A tryptophan, bearing the largest of the aromatic side chains, sits in a loop of our target, a host attachment protein from Massilia. A 122-residue nanobody is modelled against this loop and its surroundings.

Target: MREKRMQTTWVIAADSSRARIFELEQDTSHLLEIEDMVNPEGRQTEREIEANQQHDVEMFSKQLGHYIDKACVEHRFDALTVIAPPKFLGLIRENLSDQSRRAVQEEIPKDIAWFEGHQIEEYLKARPH

Starting nanobody: QVQLVESGGGSVQAGGSLRLSCAASGSGYIIRAMGWYRQAPGKQRELVAAISTSGDTVYADFVKGRFTISRDNAKNTVYLQMNSLKPEDTAVYYCKAPATLGYDPRSAGDYWGQGTQVTVSS

The predicted pose of the binder on its target:
């Protein structure tokens, strides 16, 4: 039975190379992966990443923001937790609509987009509630 | 093709310490996250700790501050300092790295080391 009284929370773990979007299962605190976006220009060797252009990172943040804004209009979530390195977290914020930004309940300045889903679950469990 | 080699296991008495190492070789790609898992006989493999290239970490609840994960990005090596060891920590410890999905067709799944035995006696 779906619990209509509980809000739908999305957890976004992202950096300049990857964005993972999860739905948080309220009863179990398990993350159900909804989306895995990979920035082709950001998934490169260490040398190739050093040569990456700011433009490619900004384009990826816009793609993510658009996805989130569309999902917000479609009422796919009530709340967001956003996990990203500080600079990329700022880019995400800049690319969200006012409506989407108001849904952000928590911003976590960490680089864990490449963690496995259960590693992200464990990270979130270990935080103060 | 990436190879992960664990070392540093062994036998120690309860309360003792061990330092595990996991060296990654054969990769031209950035390994963005690395972790330690353990498996005791008859049990499922479980997360111990993970660390990103930026140094962000996660620990399983049972660690309770006794273990510290760290990494040396220049050496592509991850360490697990295990202090205050208990008999319950007896297991084979494995390191793991995520596959580089989508850009390396040779990457069929996550990379696992062969494991190193840790035995903690009372």
């Amino acid at each position: 039975m779906r619990e209509k009284r509980m809000q739908t929370t999305w957890v976004i773990a992202a950096d300049s190379s990857r964005a993972r979007i999860f739905e948080l299962e309220q009863d179990t605190s398990h993350l159900l992966e909804i989306e895995d976006m990979v920035n082709p220009e950001g998934r490169q060797t260490e040398r190739e990443i050093e040569a990456n252009q700011q433009h490619d990172v900004e384009m990826f943040s816009k793609q993510l923001g658009h996805y989130i804004d569309k999902a917000c209009v479609e009422h796919r979530f009530d709340a967001l937790t956003v996990i990203a390195p500080p600079k990329f977290l700022g880019l995400i914020r800049e690319n969200l609509s006012d409506q989407s930004r108001r849904a952000v309940q928590e911003e976590i300045p960490k680089d864990i987009a490449w963690f496995e889903g259960h590693q992200i679950e464990e990270y979130l469990k270990a935080r103060p509630h | 093709q990436v190879q992960l080699v664990e070392s540093g296991g062994g036998s120690v008495q309860a309360g003792g310490s061990l330092r595990l190492s996991c060296a990654a070789s054969g990769s031209g790609y950035i390994i963005r996250a690395m972790g330690w898992y353990r498996q005791a006989p008859g049990k499922q493999r479980e997360l111990v700790a993970a660390i990103s290239t930026s140094g962000d970490t996660v620990y399983a609840d049972f660690v309770k501050g006794r273990f510290t994960i760290s990494r040396d990005n220049a050496k592509n090596t991850v360490y697990l300092q295990m202090n205050s060891l208990k008999p319950e920590d007896t297991a084979v410890y494995y390191c793991k790295a995520p596959a580089t999905l989508g850009y390396d067709p040779r990457s069929a799944g996550d990379y696992w080391g062969q494991g190193t035995q840790v035995t903690v006696s009372s």

All structures and outcomes here are computed predictions about the interface, not measurements. Numbering runs sequentially along each chain, without an antibody scheme. Every mutation is made in the nanobody, on the best version so far, called the working design.

## Trial 1: Position 56

What does Asp56→His do in CDR2?

Result: It ranks lower and is dropped. Aspartate forms a salt bridge with target Lys110 and a hydrogen bond to the backbone of target Asp111. Histidine keeps neither and the pose shifts, suggesting that the carboxylate anchors this loop.

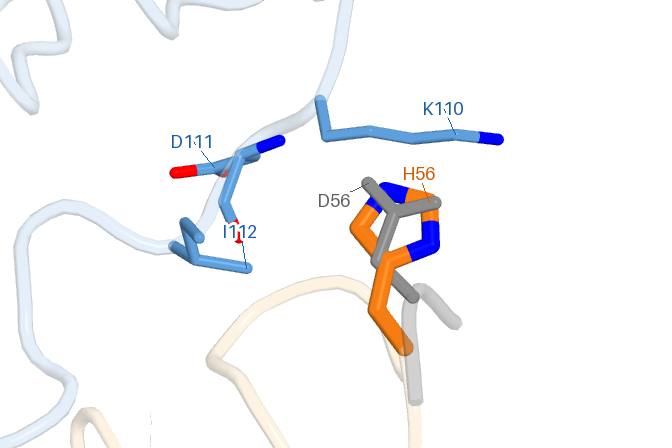
Asp56→His beside target Lys110, Asp111 and Ile112, with the old side chain gray, the new one orange and target residues blue. Throughout, dashed lines are the polar contacts of just the one model drawn; only those that persist from model to model count as bonds in the text.

## Trial 2: Positions 29 and 33

How do Tyr29→Phe and Ala33→Ser fare in CDR1?

Result: The pair ranks higher and enters the working design. Position 29 still makes no lasting contact, and position 33 still rests against target Trp114 and Phe115. Nanobody Arg32 switches its hydrogen bond from the target's Gly42 backbone to Ser17. These contacts do not clearly explain the gain.

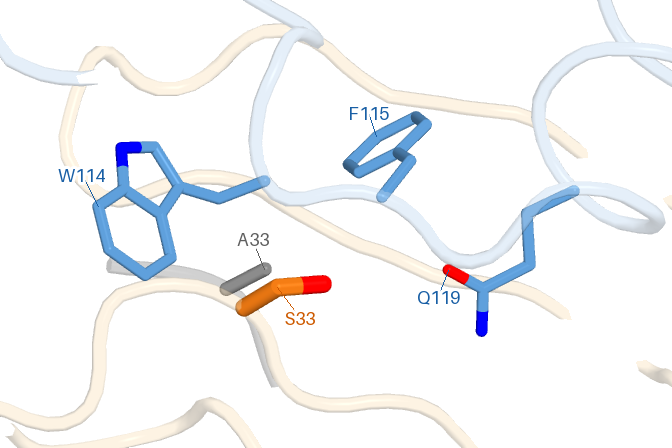
Ala33→Ser beside target Trp114, Phe115 and Gln119.

## Trial 3: Positions 59 and 98

What about Tyr59→Leu in CDR2 with Pro98→Tyr in CDR3?

Result: The pair is predicted to be neutral and is not kept. Tyrosine lies against target Trp114, which proline only grazes, but nanobody Arg32 loses its bond to target Ser17, perhaps offsetting that. Position 59 stays peripheral.

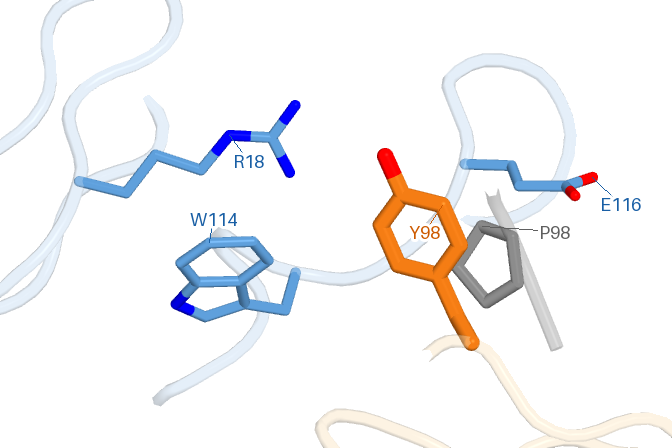
Pro98→Tyr near target Arg18, Trp114 and Glu116.

## Trial 4: Positions 54 and 103

Where do Ser54→Thr in CDR2 and Tyr103→Arg in CDR3 take us?

Result: The variant ranks far lower and is discarded. Threonine loses serine's hydrogen bond and close fit to target Asp111, while position 103 only skims the target either way. Branching at 54 may fit poorly, but neither mutation is tested alone.

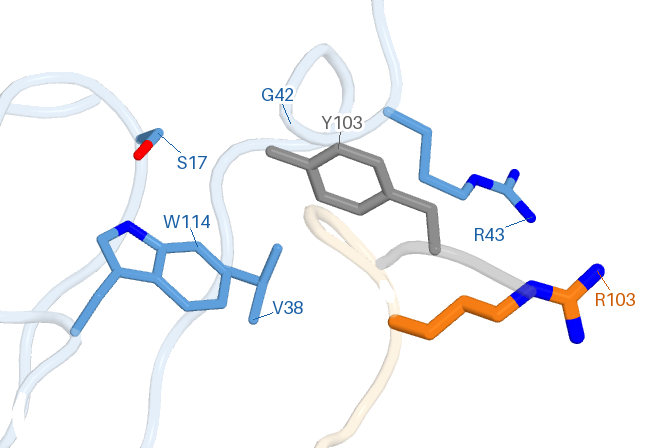
Tyr103→Arg near target Val38, Gly42 and Arg43.

## Trial 5: Positions 32 and 56

What follows from Arg32→Lys in CDR1 with Asp56→Tyr in CDR2?

Result: They are predicted to be strongly deleterious and are dropped. The original arginine touches target Ser17 and Trp114, and the aspartate pairs with target Lys110. Losing that charge pair may contribute, but the variant cannot be placed reliably.

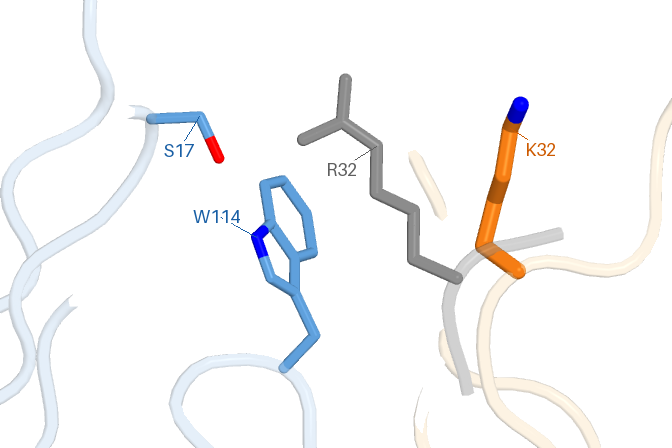
Arg32→Lys, overlaid on the earlier pose, with target Ser17 and Trp114.

## Trial 6: Position 50

What would you expect of Ala50→Tyr in CDR2?

Result: It ranks far lower, so alanine stays. Its methyl group tucks against target Phe115 and Gln119, whereas tyrosine yields no dependable pose. There is probably no room for a ring.

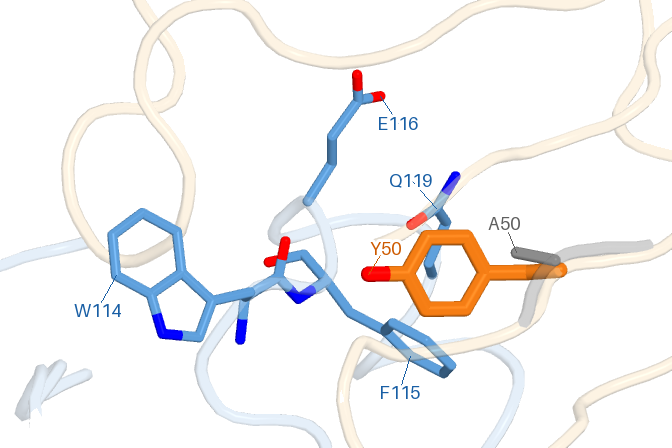
Ala50→Tyr, overlaid on the earlier pose, near target Phe115 and Gln119.

## Trial 7: Positions 56 and 98

Do Asp56→Gln and Pro98→His help or hurt?

Result: Together they rank lower and are set aside. Glutamine touches target Lys110 and Ile112 but lacks aspartate's salt bridge and backbone hydrogen bond, again suggesting that the carboxylate matters. Histidine only brushes the target, and nanobody Tyr37 loses its hydrogen bond to target Glu116.

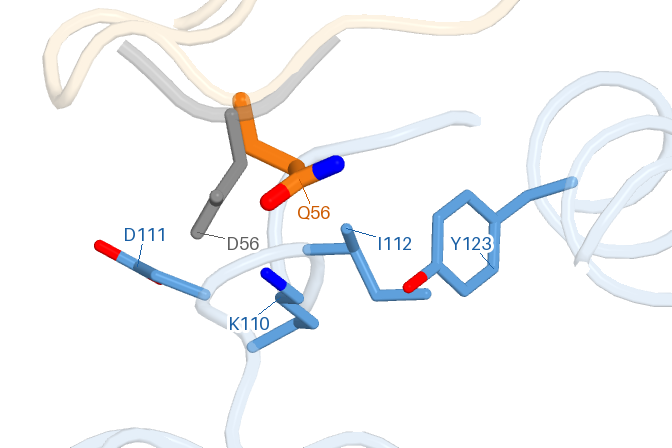
Asp56→Gln with target Lys110, Asp111, Ile112 and Tyr123.

## Trial 8: Positions 32 and 54

How does Arg32→Lys do alongside Ser54→Ile?

Result: This variant ranks far lower and is not kept. Lysine still meets target Trp114 and isoleucine meets target Asp111, but the hydrogen bonds to target Ser17 and Asp111 disappear. Packing may not replace these polar contacts, though each mutation's share is unknown.

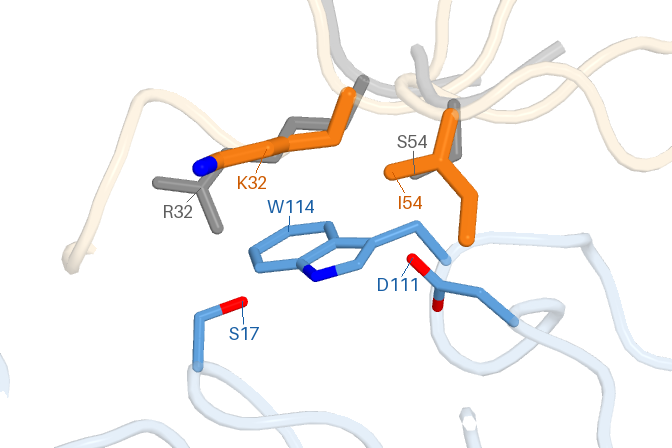
Arg32→Lys and Ser54→Ile with target Ser17, Asp111 and Trp114.

## Trial 9: Positions 33 and 58

What happens with Ser33→Ile in CDR1 and Val58→Tyr in CDR2?

Result: Predicted to be strongly deleterious, the pair is discarded. Serine sits against target Trp114 and Phe115, and valine against target Phe115, Glu122 and Tyr123. The larger replacements may crowd this aromatic surface, although their placement is too uncertain to tell.

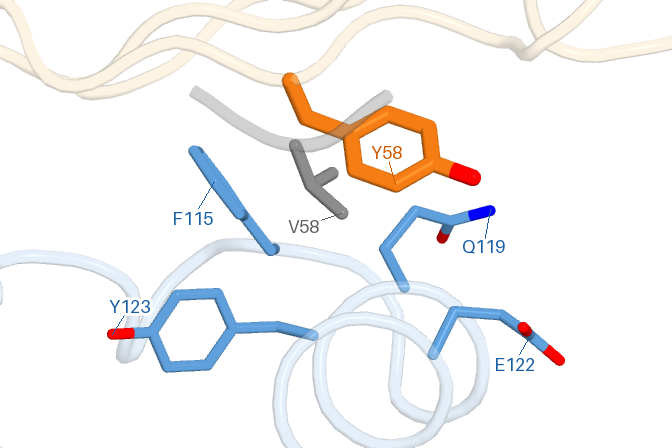
Val58→Tyr with target Phe115, Gln119, Glu122 and Tyr123.

## Trial 10: Positions 52 and 54

How does CDR2 take Ser52→Phe and Ser54→Pro?

Result: The variant ranks far lower, so the serines remain. Both hydrogen-bond to target Asp111, Ser52 through that residue's backbone. No trustworthy pose emerges without them, plausibly because the hydroxyls give way to a bulky ring and a backbone-constraining proline.

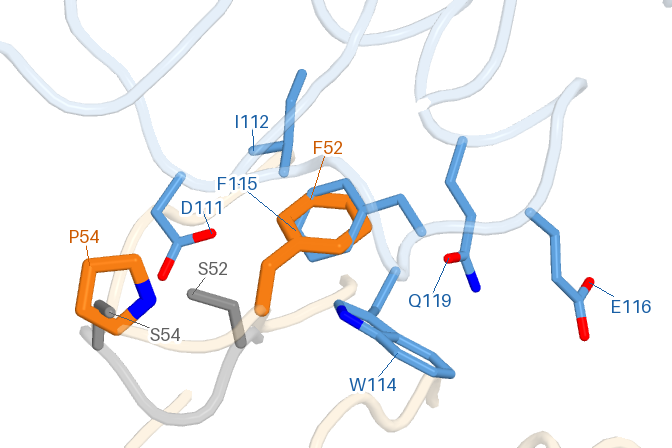
Ser52→Phe and Ser54→Pro, overlaid on the earlier pose, near target Asp111, Ile112 and Phe115.

## Trial 11: Position 110

What does Asp110→Leu do in the nanobody's CDR3?

Result: It is predicted to be beneficial and joins the working design. Aspartate holds a negative charge near the likewise negative target Glu116. Leucine hardly reaches that residue, so the gain probably comes from relieving repulsion.

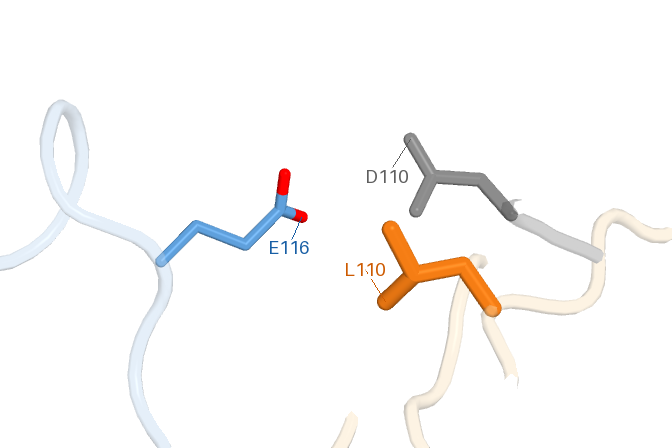
Asp110→Leu beside target Glu116.

## Trial 12: Positions 58 and 59

What comes of Val58→Ile with Tyr59→Phe?

Result: They rank lower and are dropped. Isoleucine keeps target Phe115 and Tyr123 but trades Glu122 for Gln119, which nanobody Ala50 no longer rests against. Position 59 remains marginal, so the extra carbon at 58 may be disturbing a snug fit.

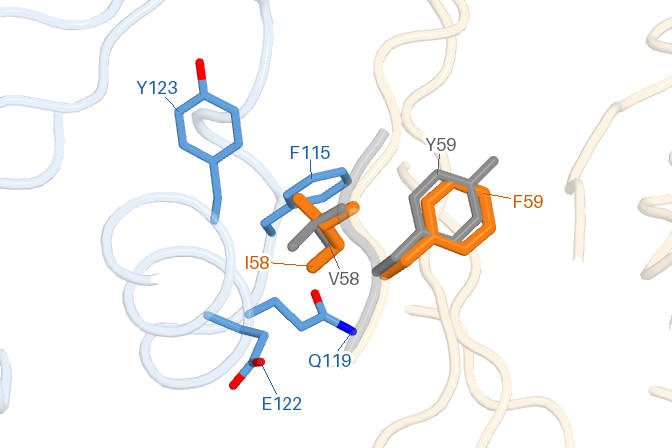
Val58→Ile and Tyr59→Phe with target Phe115, Gln119, Glu122 and Tyr123.

## Trial 13: Positions 98 and 104

How do Pro98→Leu and Asp104→Arg play out in CDR3?

Result: The variant ranks higher and becomes the working design. Leucine gains firmer contact with target Trp114, while position 104 leaves target Gly42 and just grazes Glu46. Nearby, nanobody Pro105 settles against target Asn39 and Pro40, and nanobody Arg106 gains a salt bridge to target Glu41. The loop seems better seated, though neither mutation can claim that alone.

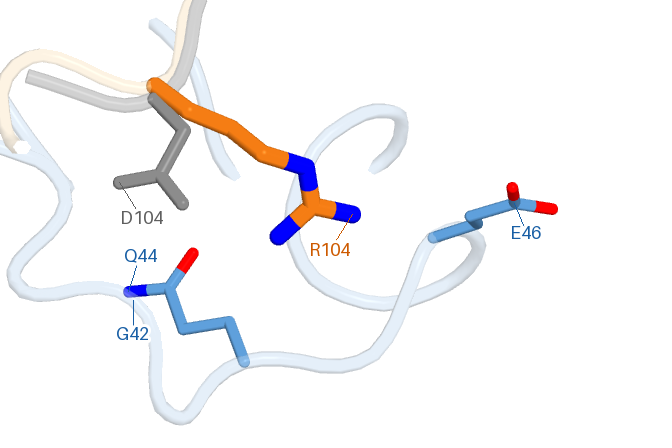
Asp104→Arg near target Gly42, Gln44 and Glu46.

## Trial 14: Position 98

Does Leu98→Val change anything?

Result: It ranks about level, and leucine stays. Valine also lies against target Trp114, and nanobody Lys96 regains packing with target Glu116. Either aliphatic side chain appears to suit the indole ring.

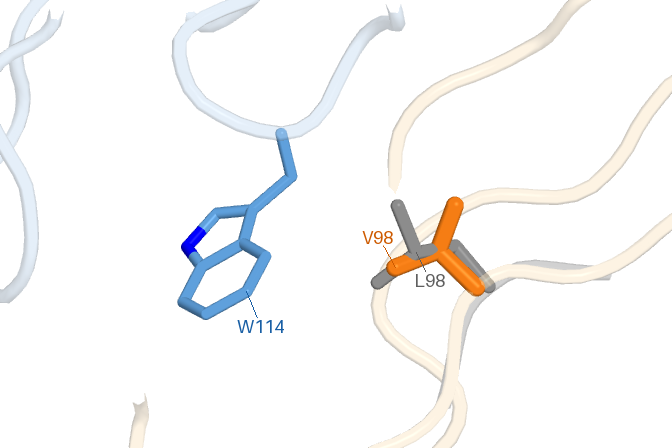
Leu98→Val beside target Trp114.

## Trial 15: Positions 106 and 110

What do you make of Arg106→Ser with Leu110→Asp in CDR3?

Result: The combination is predicted to be deleterious and is set aside. Serine gives up arginine's salt bridge to target Glu41, backbone hydrogen bond to Asp36 and contact with Val38. Aspartate restores the like charge beside target Glu116, where leucine was packing. Both probably contribute.

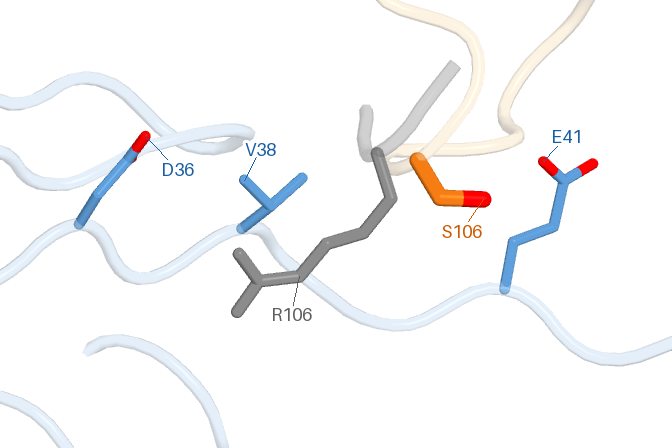
Arg106→Ser with target Asp36, Val38 and Glu41.

## Trial 16: Position 58

Where does Val58→His land?

Result: It ranks far lower, so valine remains. Histidine keeps target Glu122 and Tyr123 but loses Phe115, and framework contacts with target His118 and Glu122 fall away too. As with tyrosine and isoleucine, the space seems better suited to compact, nonpolar valine.

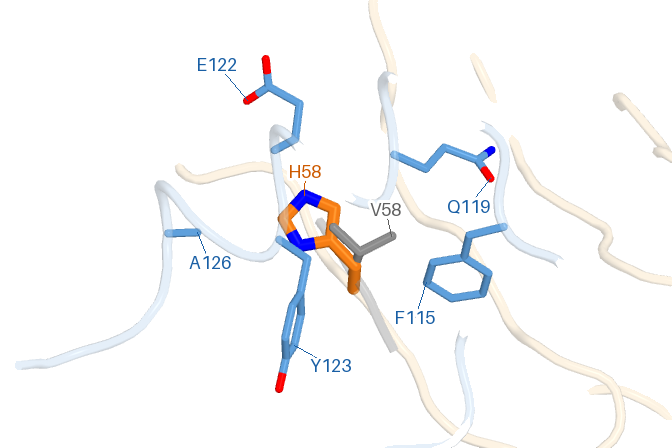
Val58→His near target Phe115, Glu122 and Tyr123.

## Trial 17: Positions 52 and 59

What is the effect of Ser52→Thr with Tyr59→His?

Result: The pair is predicted to be neutral and is not adopted. Threonine retains a hydroxyl, the bond to the target Asp111 backbone and contact with target Phe115, while position 59 stays at the edge. Nanobody Ser54 loses its hydrogen bond to Asp111, so that bond alone probably cannot explain the earlier losses involving position 54.

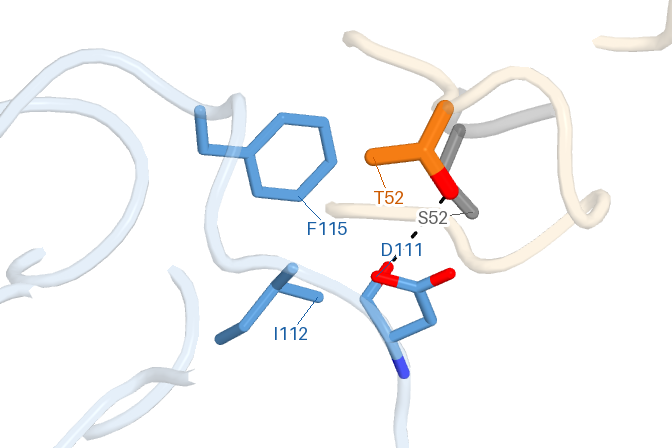
Ser52→Thr with target Asp111, Ile112 and Phe115.

## What does this target want?

The best design comes from trial 13 and ranks far higher than the start. It carries Tyr29→Phe, Ala33→Ser, Pro98→Leu, Asp104→Arg and Asp110→Leu, and its interface is predicted with confidence.

Final nanobody: QVQLVESGGGSVQAGGSLRLSCAASGSGFIIRSMGWYRQAPGKQRELVAAISTSGDTVYADFVKGRFTISRDNAKNTVYLQMNSLKPEDTAVYYCKALATLGYRPRSAGLYWGQGTQVTVSS

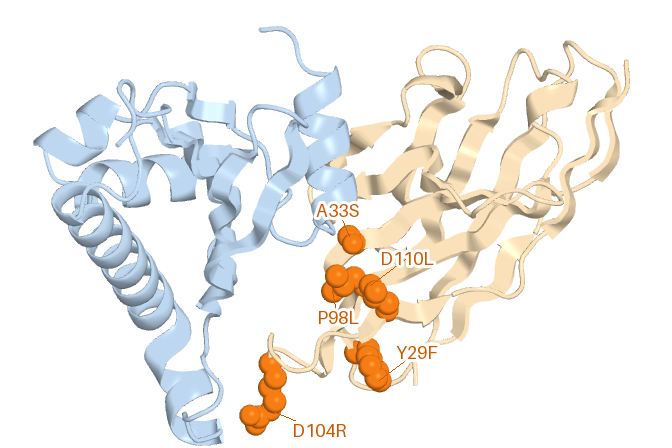
The final complex, with the target pale blue, the nanobody pale orange and side chains that differ from the start as orange spheres.

The predictions favor compact side chains around target Phe115: serine at nanobody position 33, alanine at 50, serine or threonine at 52 and valine at 58. Target Trp114 is covered by nanobody Arg32, Thr100, Pro105 and leucine or valine at 98. Framework Tyr37 hydrogen-bonds to target Glu116, His118 and Gln119, and a small serine at 54 meets target Asp111.

They also favor complementary charges, with nanobody Asp56, Lys96 and Arg106 facing target Lys110, Glu116 and Glu41 respectively. They disfavor an acid at nanobody position 110, loss of the carboxylate at 56 and extra bulk at 50 or 58. Replacing nanobody Arg32 or Ser54 also looks costly, though that evidence comes only from paired mutations.